How can a small helical protein grip a surface where greasy side chains lie among charged ones? Immunity protein Imm1 from Kribbella poses this problem for a 68-residue minibinder, since covering a charge means taking away some of its water. All structures and outcomes here are computed predictions, and none is a laboratory measurement.

Target sequence: MNFTARAYYLHEHDENPVEIRTSDDVRGLLDAMLTQPKDSSIVTLYVAERPKLDIGGADHELRIGVLADRKVGSVSFISGKDRHYAKGVADPDPIRYQYAGHLDLFPADSLVELDVLLTVAADFLASGAERLPQGAQWSPWPTEPLDEDEGGWF

Starting binder: DIRYFMIRQMTIPEFRRLIKSLREVFGDYEVLDELEEKLKELEKGKLKRKDFIEMAEEVVEFLKEINQ

Predicted structure:
């Protein structure tokens, strides 16, 4: 079965998401994220063929952050009542990403190579988000807040 | 409930899309109007992430009240 993912990383994508149908489209998406400024360093993906919740919206999500200058990133997968992130190299602090200028934090040990992001996103598409994507060592999302001040504003 | 979990995980843009969907599903409610106004302030940088977390909890409480 061929799946379609809808990807969002710019405000205009709210009405016209990027359609991801092939592994080449996944590569193109990651290439695009490598050219984004810091305030647009998160992309969210949803499989279009999965049924929506009764209130609207997806019952799953793949969320990818890219640190373009370091050529690494983070990824989390949400399905059902669980969220996991790909475990990677530990940093002293939570990893700071932004979506439309708004802070989005990942665990400090979530940095992985771009090849991991590519493999995970391609399997997310191929599997239709029916299970944890292959290509990463998954850890449960922490139960404690990563940063209650979420970037120190005010 | 899966809905409550997903709501708490949303980015701001997905939350904005959710509010539109809630209005389509349930119709007009003052809480939805208030949340749309808070979203405008949040997007202008006038609210903190803590405020966004509270907005998500308001939607969860709204859904709990409608189901009663």
């Amino acid at each position: 079965m061929n799946f379609t993912a809808r990807a969002y990383y710019l405000h205009e994508h709210d009405e016209n998401p990027v359609e991801i149908r092939t592994s080449d489209d996944v590569r193109g998406l990651l290439d695009a994220m490598l050219t984004q400024p810091k305030d647009s360093s998160i992309v969210t993906l949803y499989v279009a063929e999965r049924p929506k919740l009764d209130i609207g919206g997806a019952d799953h999500e793949l969320r990818i952050g890219v640190l373009a200058d370091r050529k690494v990133g983070s990824v989390s997968f949400i399905s059902g009542k669980d969220r996991h992130y790909a475990k990677g190299v530990a940093d002293p602090d939570p990893i700071r990403y932004q979506y439309a200028g708004h802070l989005d934090l990942f665990p400090a040990d979530s940095l992985v190579e771009l090849d991991v992001l590519l493999t995970v996103a391609a399997d997310f598409l191929a599997s239709g988000a029916e299970r944890l994507p292959q290509g990463a060592q998954w850890s449960p999302w922490p139960t404690e807040p990563l940063d209650e001040d979420e970037g120190g504003w005010f | 409930d899966i809905r409550y979990f997903m709501i708490r995980q949303m980015t701001i843009p997905e939350f904005r899309r959710l509010i539109k969907s809630l209005r389509e599903v349930f119709g007009d409610y003052e809480v939805l109007d208030e949340l749309e106004e808070k979203l405008k302030e949040l997007e202008k940088g006038k609210l903190k992430r803590k405020d966004f977390i509270e907005m998500a909890e308001e939607v969860v409480e709204f859904l709990k009240e409608i189901n009663q």

Each step makes substitutions in the parent sequence, the best binder so far, and they carry forward only if the variant improves on it.

Problem: Does M10E/L42Y/E43Y help or hurt?

Solution: It is predicted to hurt badly. In the parent sequence, M10 only grazes target R63, and L42 and E43 graze target H102. The variant cannot be placed reliably on the target, which such faint contacts do not explain.

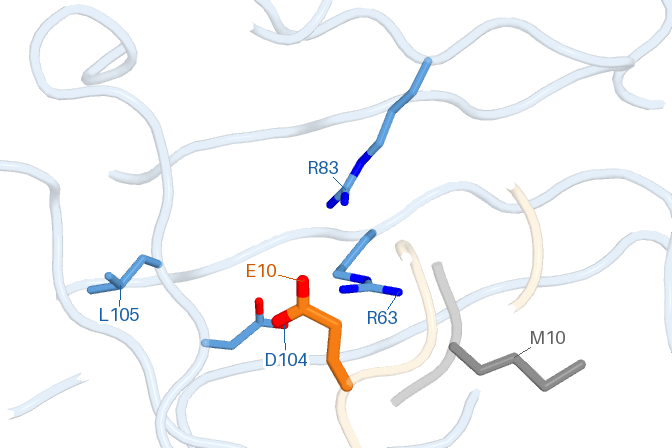
M10E is overlaid on the parent's pose near target R63, R83 and D104, with the old side chain gray, the new one orange and target residues blue. These views use one predicted model apiece and draw its polar contacts as dashes; the discussion ignores those that don't recur across predictions.

Problem: Is it true that R3Y/F5W/P13M would leave predicted binding unaffected?

Solution: No, predicted binding drops sharply. In the binder's first helix, Y3 gives up arginine's salt bridge to target D54, while W5 keeps target K81 but loses I78 and D82. Binder M6 also loses target H60 and I78, although M13 gains H11 and D14. The bulky rings may unseat the first helix.

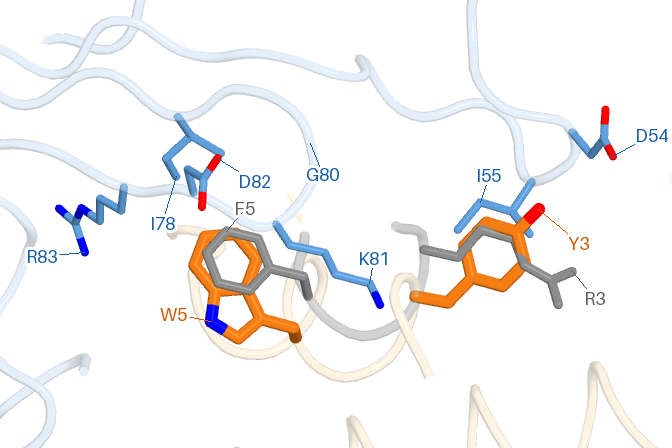
F5W and R3Y are shown with target D54, I55, I78, K81 and D82.

Problem: Should we expect I2Y/T11W/R16F/R17M to bind worse than the parent sequence?

Solution: Yes, far worse in the prediction, with no dependable bound arrangement. Binder R16 and R17, on the second helix, both form salt bridges with target D14, which neutral replacements cannot do. Larger rings might also crowd target G80 and Y99, where binder I2 and T11 respectively rest.

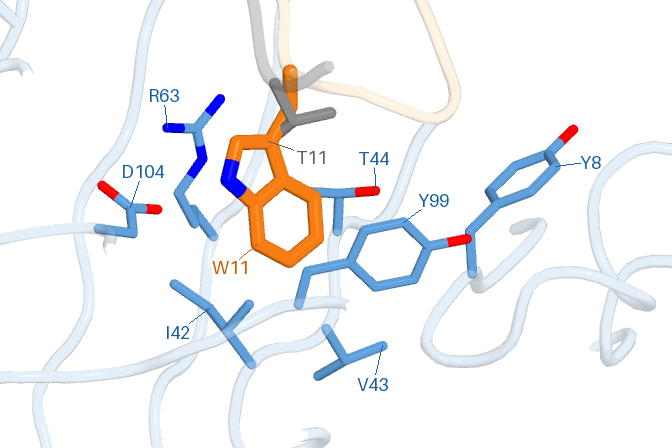
T11W is shown with target T44, R63, Y99 and D104.

Problem: True or false: I2V/R3D/Q9N would boost predicted affinity.

Solution: True, predicted affinity rises, and this becomes the parent sequence. Binder V2 trades target K81 for hydrophobic L53, and the shorter N9 preserves glutamine's hydrogen bonds to target R63 and R83. Elsewhere, binder E14 gains a salt bridge to target R63, and binder R17 gains hydrogen bonds to Y46 and Y99. These gains may outweigh placing binder D3 beside the similarly charged target D54.

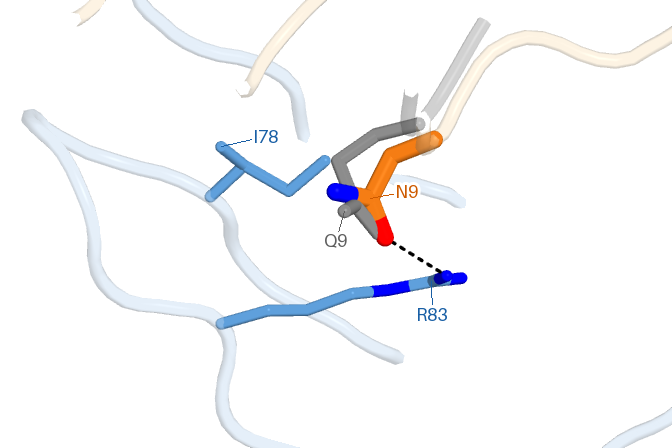
Q9N is shown with target I78 and R83.

Problem: Does D3R/E14D/K64L/I66V help or hurt?

Solution: It is predicted to help, and all four substitutions enter the parent sequence. Binder R3 restores the salt bridge to target D54, while L64 in the fourth helix lies against target I55, which lysine only brushed. Both changes plausibly contribute, though neither is tested alone. Binder D14 keeps the bridge to target R63 but loses the hydrogen bond to Y46, and binder position 66 still makes no lasting contact.

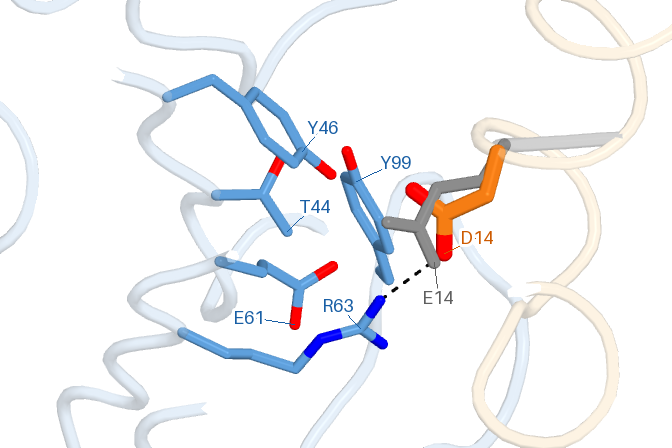
E14D is shown with target Y46, E61 and R63.

Problem: Would T11I/E43T/R49K leave predicted binding unaffected?

Solution: Yes, it is essentially unaffected in the prediction, so the parent sequence stays. The binder's loop residue I11 settles against target Y99 and D104, T43 meets target H102, and K49 remains peripheral. Added contact need not bring improvement.

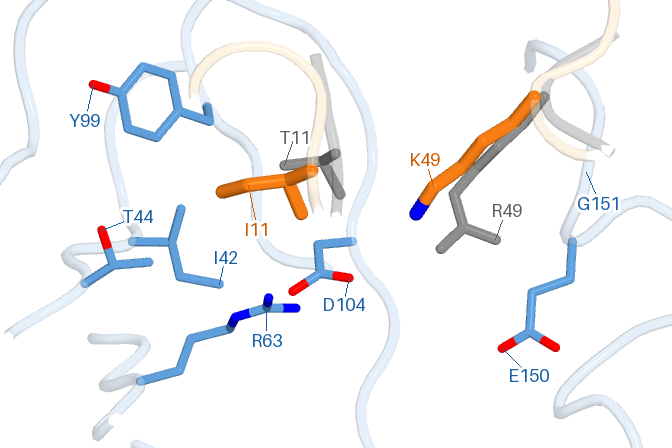
T11I and R49K are shown with target Y99, D104, E150 and G151.

Problem: Is N9E/D14H/R17L/L22H expected to bind worse than the parent sequence?

Solution: Yes, modelled binding is worse, and the binder shifts. Its E9 gains a salt bridge to target R83 and H22 stays on I55, but H14 and L17 forfeit the bridges to target R63 and D14, both now touching target A58. One new charge pair apparently cannot repay those losses.

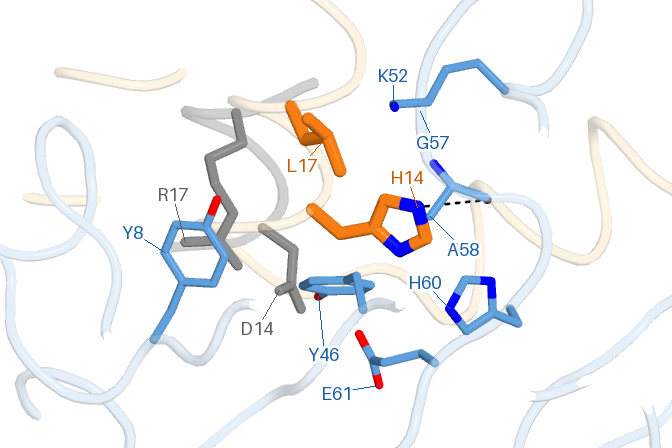
D14H and R17L are shown with target Y46, K52, G57 and A58.

Problem: True or false: V2L/N9L/R16K would raise computed affinity.

Solution: False; computed affinity falls steeply, and no convincing complex emerges. Leucine cannot reproduce binder N9's hydrogen bond to target R83, a plausible cause. Changing binder V2, against target L53, and R16, against target H11, could also matter.

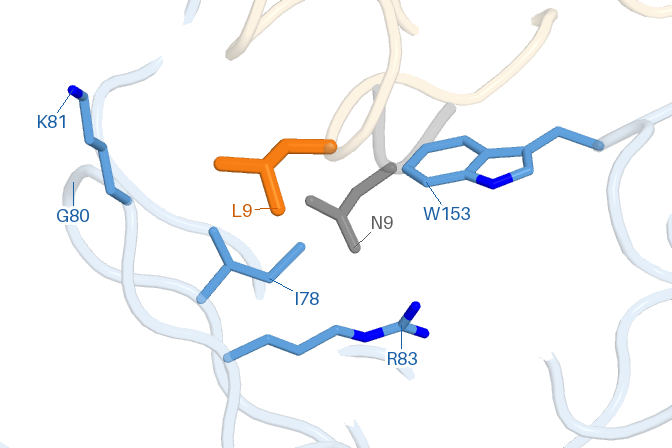
N9L is shown with target I78, K81 and R83.

Problem: Does M10Y/S21L/K50N help or hurt?

Solution: It hurts greatly in the prediction, leaving the binder's placement uncertain. Binder M10 and K50 make little or no contact, but S21 hydrogen-bonds to the backbone of target I55 and nestles against G56. Leucine lacks the hydroxyl and may be too large to sit so near that loop.

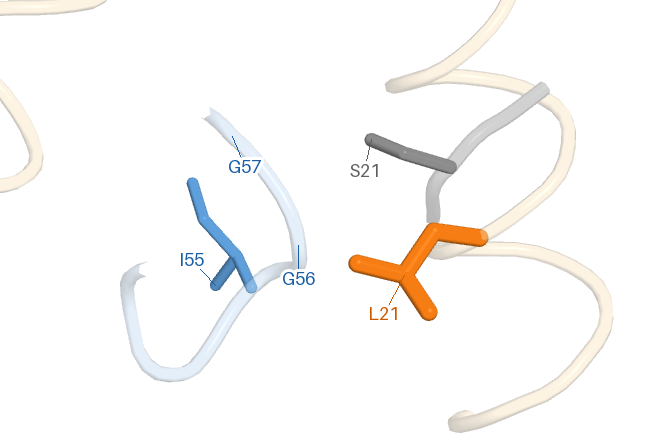
S21L is shown with target I55, G56 and G57.

Problem: Is it true that N9I/D14Y/V25S/R49H would leave modelled binding unchanged?

Solution: No, modelled binding drops heavily, with no trustworthy pose. Isoleucine cannot supply binder N9's hydrogen bond to target R83, nor tyrosine binder D14's salt bridge to R63. These seem likelier causes than the changes at binder V25 and R49, which hardly reach the target.

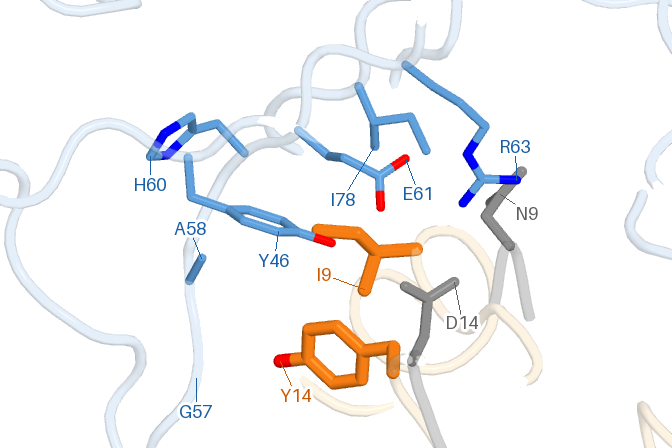
N9I and D14Y are shown with target Y46, E61, R63 and I78.

Problem: Should we expect N9Q/K46E/M55Q to bind worse than the parent sequence?

Solution: No, it is predicted to bind about equally, and is not carried forward. Binder Q9 still touches target I78 and hydrogen-bonds to R83, suggesting that either amide serves. Binder positions 46 and 55 have no persistent contact before or after.

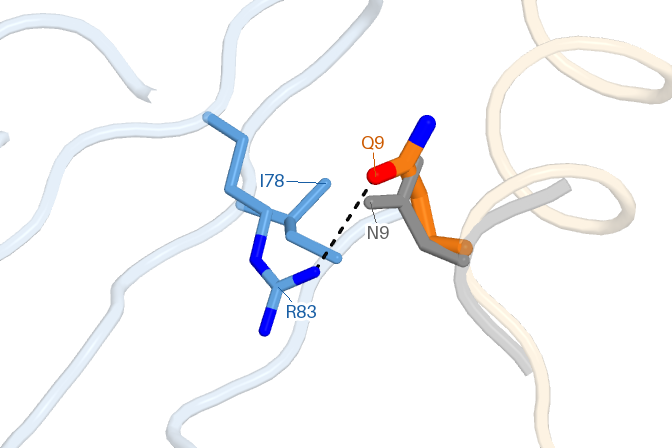
N9Q is shown with target I78 and R83.

Problem: True or false: D1N/R16E/E43L would boost predicted affinity.

Solution: False; predicted affinity goes far down. Binder R16 rests on target H11, whereas E16 puts a negative charge near target D14. Repulsion may explain why the binder shifts and its R17 loses the hydrogen bond to target Y99. Binder positions 1 and 43 stay marginal.

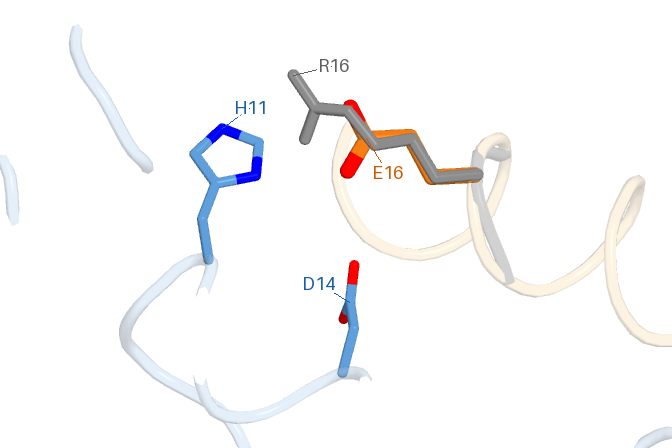
R16E is shown with target H11 and D14.

Problem: Does R3N/D14E/R17L help or hurt?

Solution: It is predicted to hurt severely. Binder N3 loses the salt bridge to target D54, and L17 keeps target Y8 but loses D14 and Y99. Binder E14 retains the bridge to target R63, so removal of the two arginines is the likelier cause.

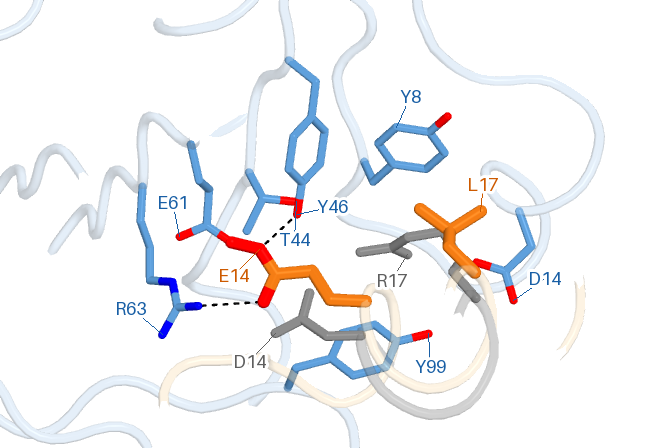
D14E and R17L are shown with target Y8, D14, Y46, R63 and Y99.

Problem: Would R3S/M10Q/I12S leave expected binding unaffected?

Solution: No, expected binding drops. Binder S3 still touches target I55 but cannot form a salt bridge with D54. Binder S12 offers target H102 less nonpolar surface than isoleucine does, and either loss may contribute. Binder Q10 merely skims target R63.

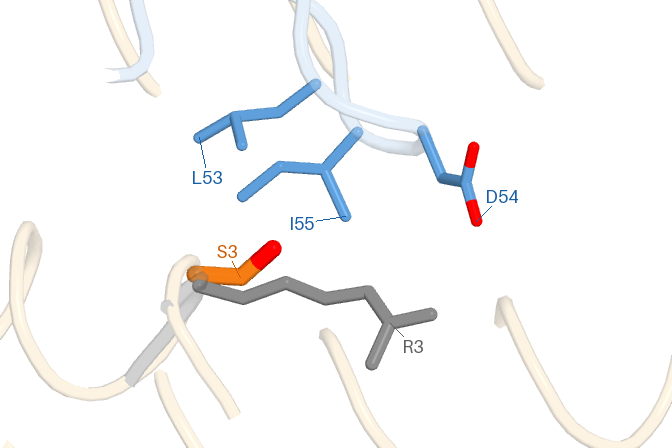
R3S is shown with target L53, D54 and I55.

Problem: Is D1N/R16Y/R17V/K48M expected to bind worse than the parent sequence?

Solution: Yes, it is predicted to be much worse, with no reliable placement. Valine has neither the reach nor the charge that lets binder R17 engage target D14 and Y99. Disturbing binder R16 on target H11, or K48 on target G152, may add to the damage.

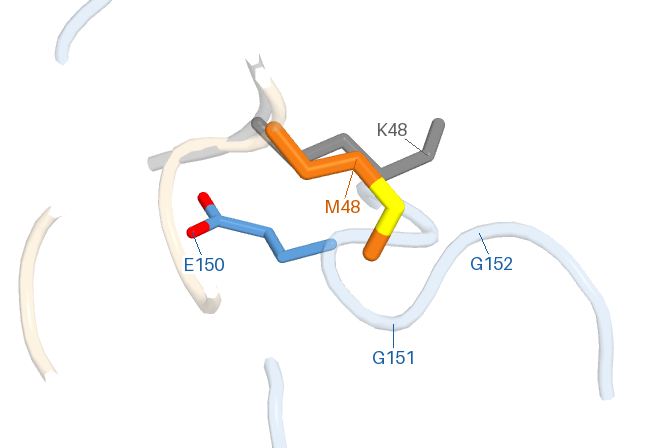
K48M is overlaid on the parent's pose beside target E150, G151 and G152.

Problem: True or false: D14S/V25A/K50H would raise modelled affinity.

Solution: False; modelled affinity stays level, and the parent sequence stands. Binder S14 loses the attraction to target R63 but also escapes the like charge of E61, so the effects may cancel. Binder A25 now meets target I55, while H50 has no stable contact.

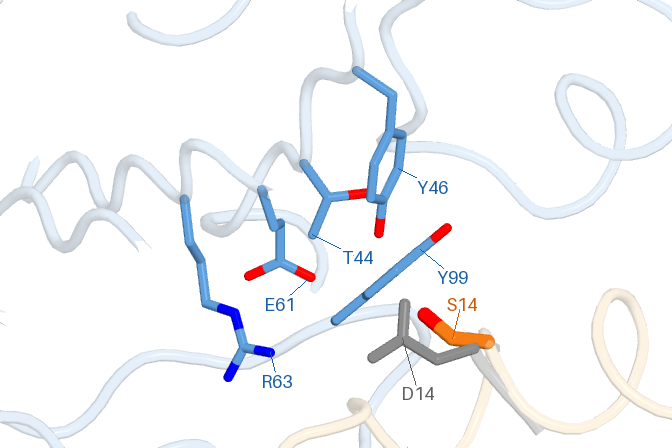
D14S is shown with target Y46, E61, R63 and Y99.

Problem: Does R3S/M6L/R17I/R49M help or hurt?

Solution: It hurts badly in the prediction, and the binding mode is unresolved. Replacing binder R3 and R17 removes the charged partners of target D54 and D14. Branched leucine may also fit less well than the binder's flexible M6 among target D59, H60 and I78, but its effect cannot be separated.

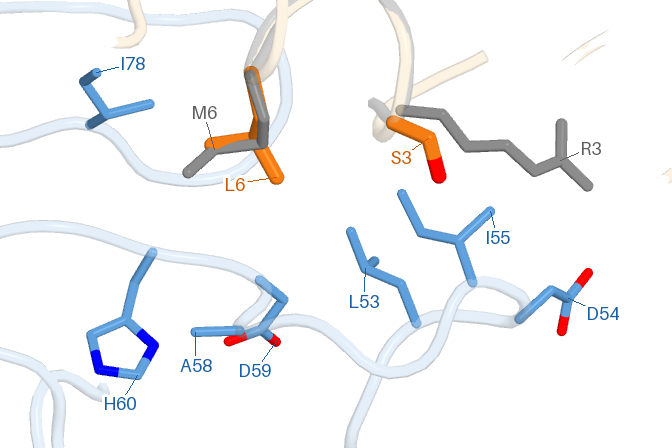
M6L and R3S are shown with target D54, I55, D59, H60 and I78.

Problem: Is it true that F5L/T11V/F26Y would leave predicted binding unaffected?

Solution: No, predicted binding drops. Binder L5 loses phenylalanine's contact with target R83, although V11 gains packing and Y26 stays on target I55. Elsewhere, binder D14 loses its bridge to target R63 and L64 leaves target I55, so the cost may be spread across the interface.

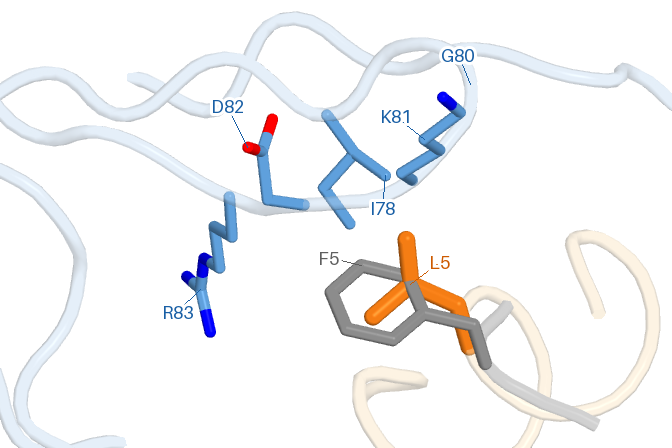
F5L is shown with target I78, K81, D82 and R83.

The best design overall comes from step 5 and differs from the start by I2V/Q9N/E14D/K64L/I66V.

Final binder: DVRYFMIRNMTIPDFRRLIKSLREVFGDYEVLDELEEKLKELEKGKLKRKDFIEMAEEVVEFLLEVNQ

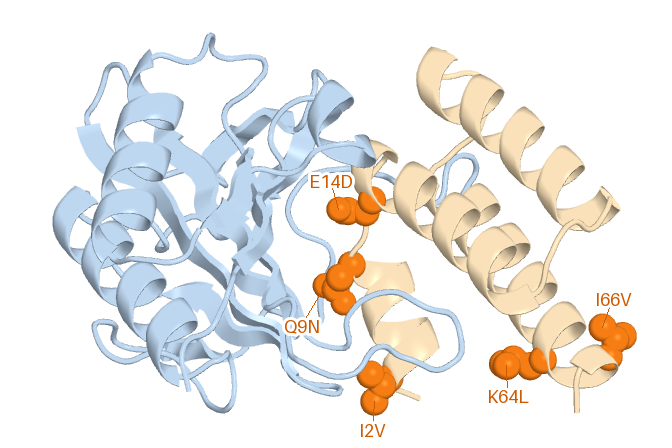
The final complex is shown with the target pale blue, the binder pale orange and side chains that differ from the start as orange spheres.

The predictions favor a binder that meets the target's acids with arginine: R17 for target D14 and Y99, and R3 for target D54. Every variant replacing R17 fares worse, whereas one improved design lacks R3. They also favor an amide, asparagine or glutamine, at binder position 9 facing target R83, and a small hydrogen-bonding serine at 21. Binder position 14 accepts aspartate, glutamate or serine, while variants with a ring there do poorly.

Around these polar contacts, the favored design sets F5 and M6 against target I78, V2 against target L53, I12 against target H102, and hydrophobic L22, F26 and L64 around target I55. The predictions argue against nonpolar residues at binder positions 9 and 17, bulk at 21 and negative charge at 16. Because the substitutions come in groups, each of these preferences remains an inference.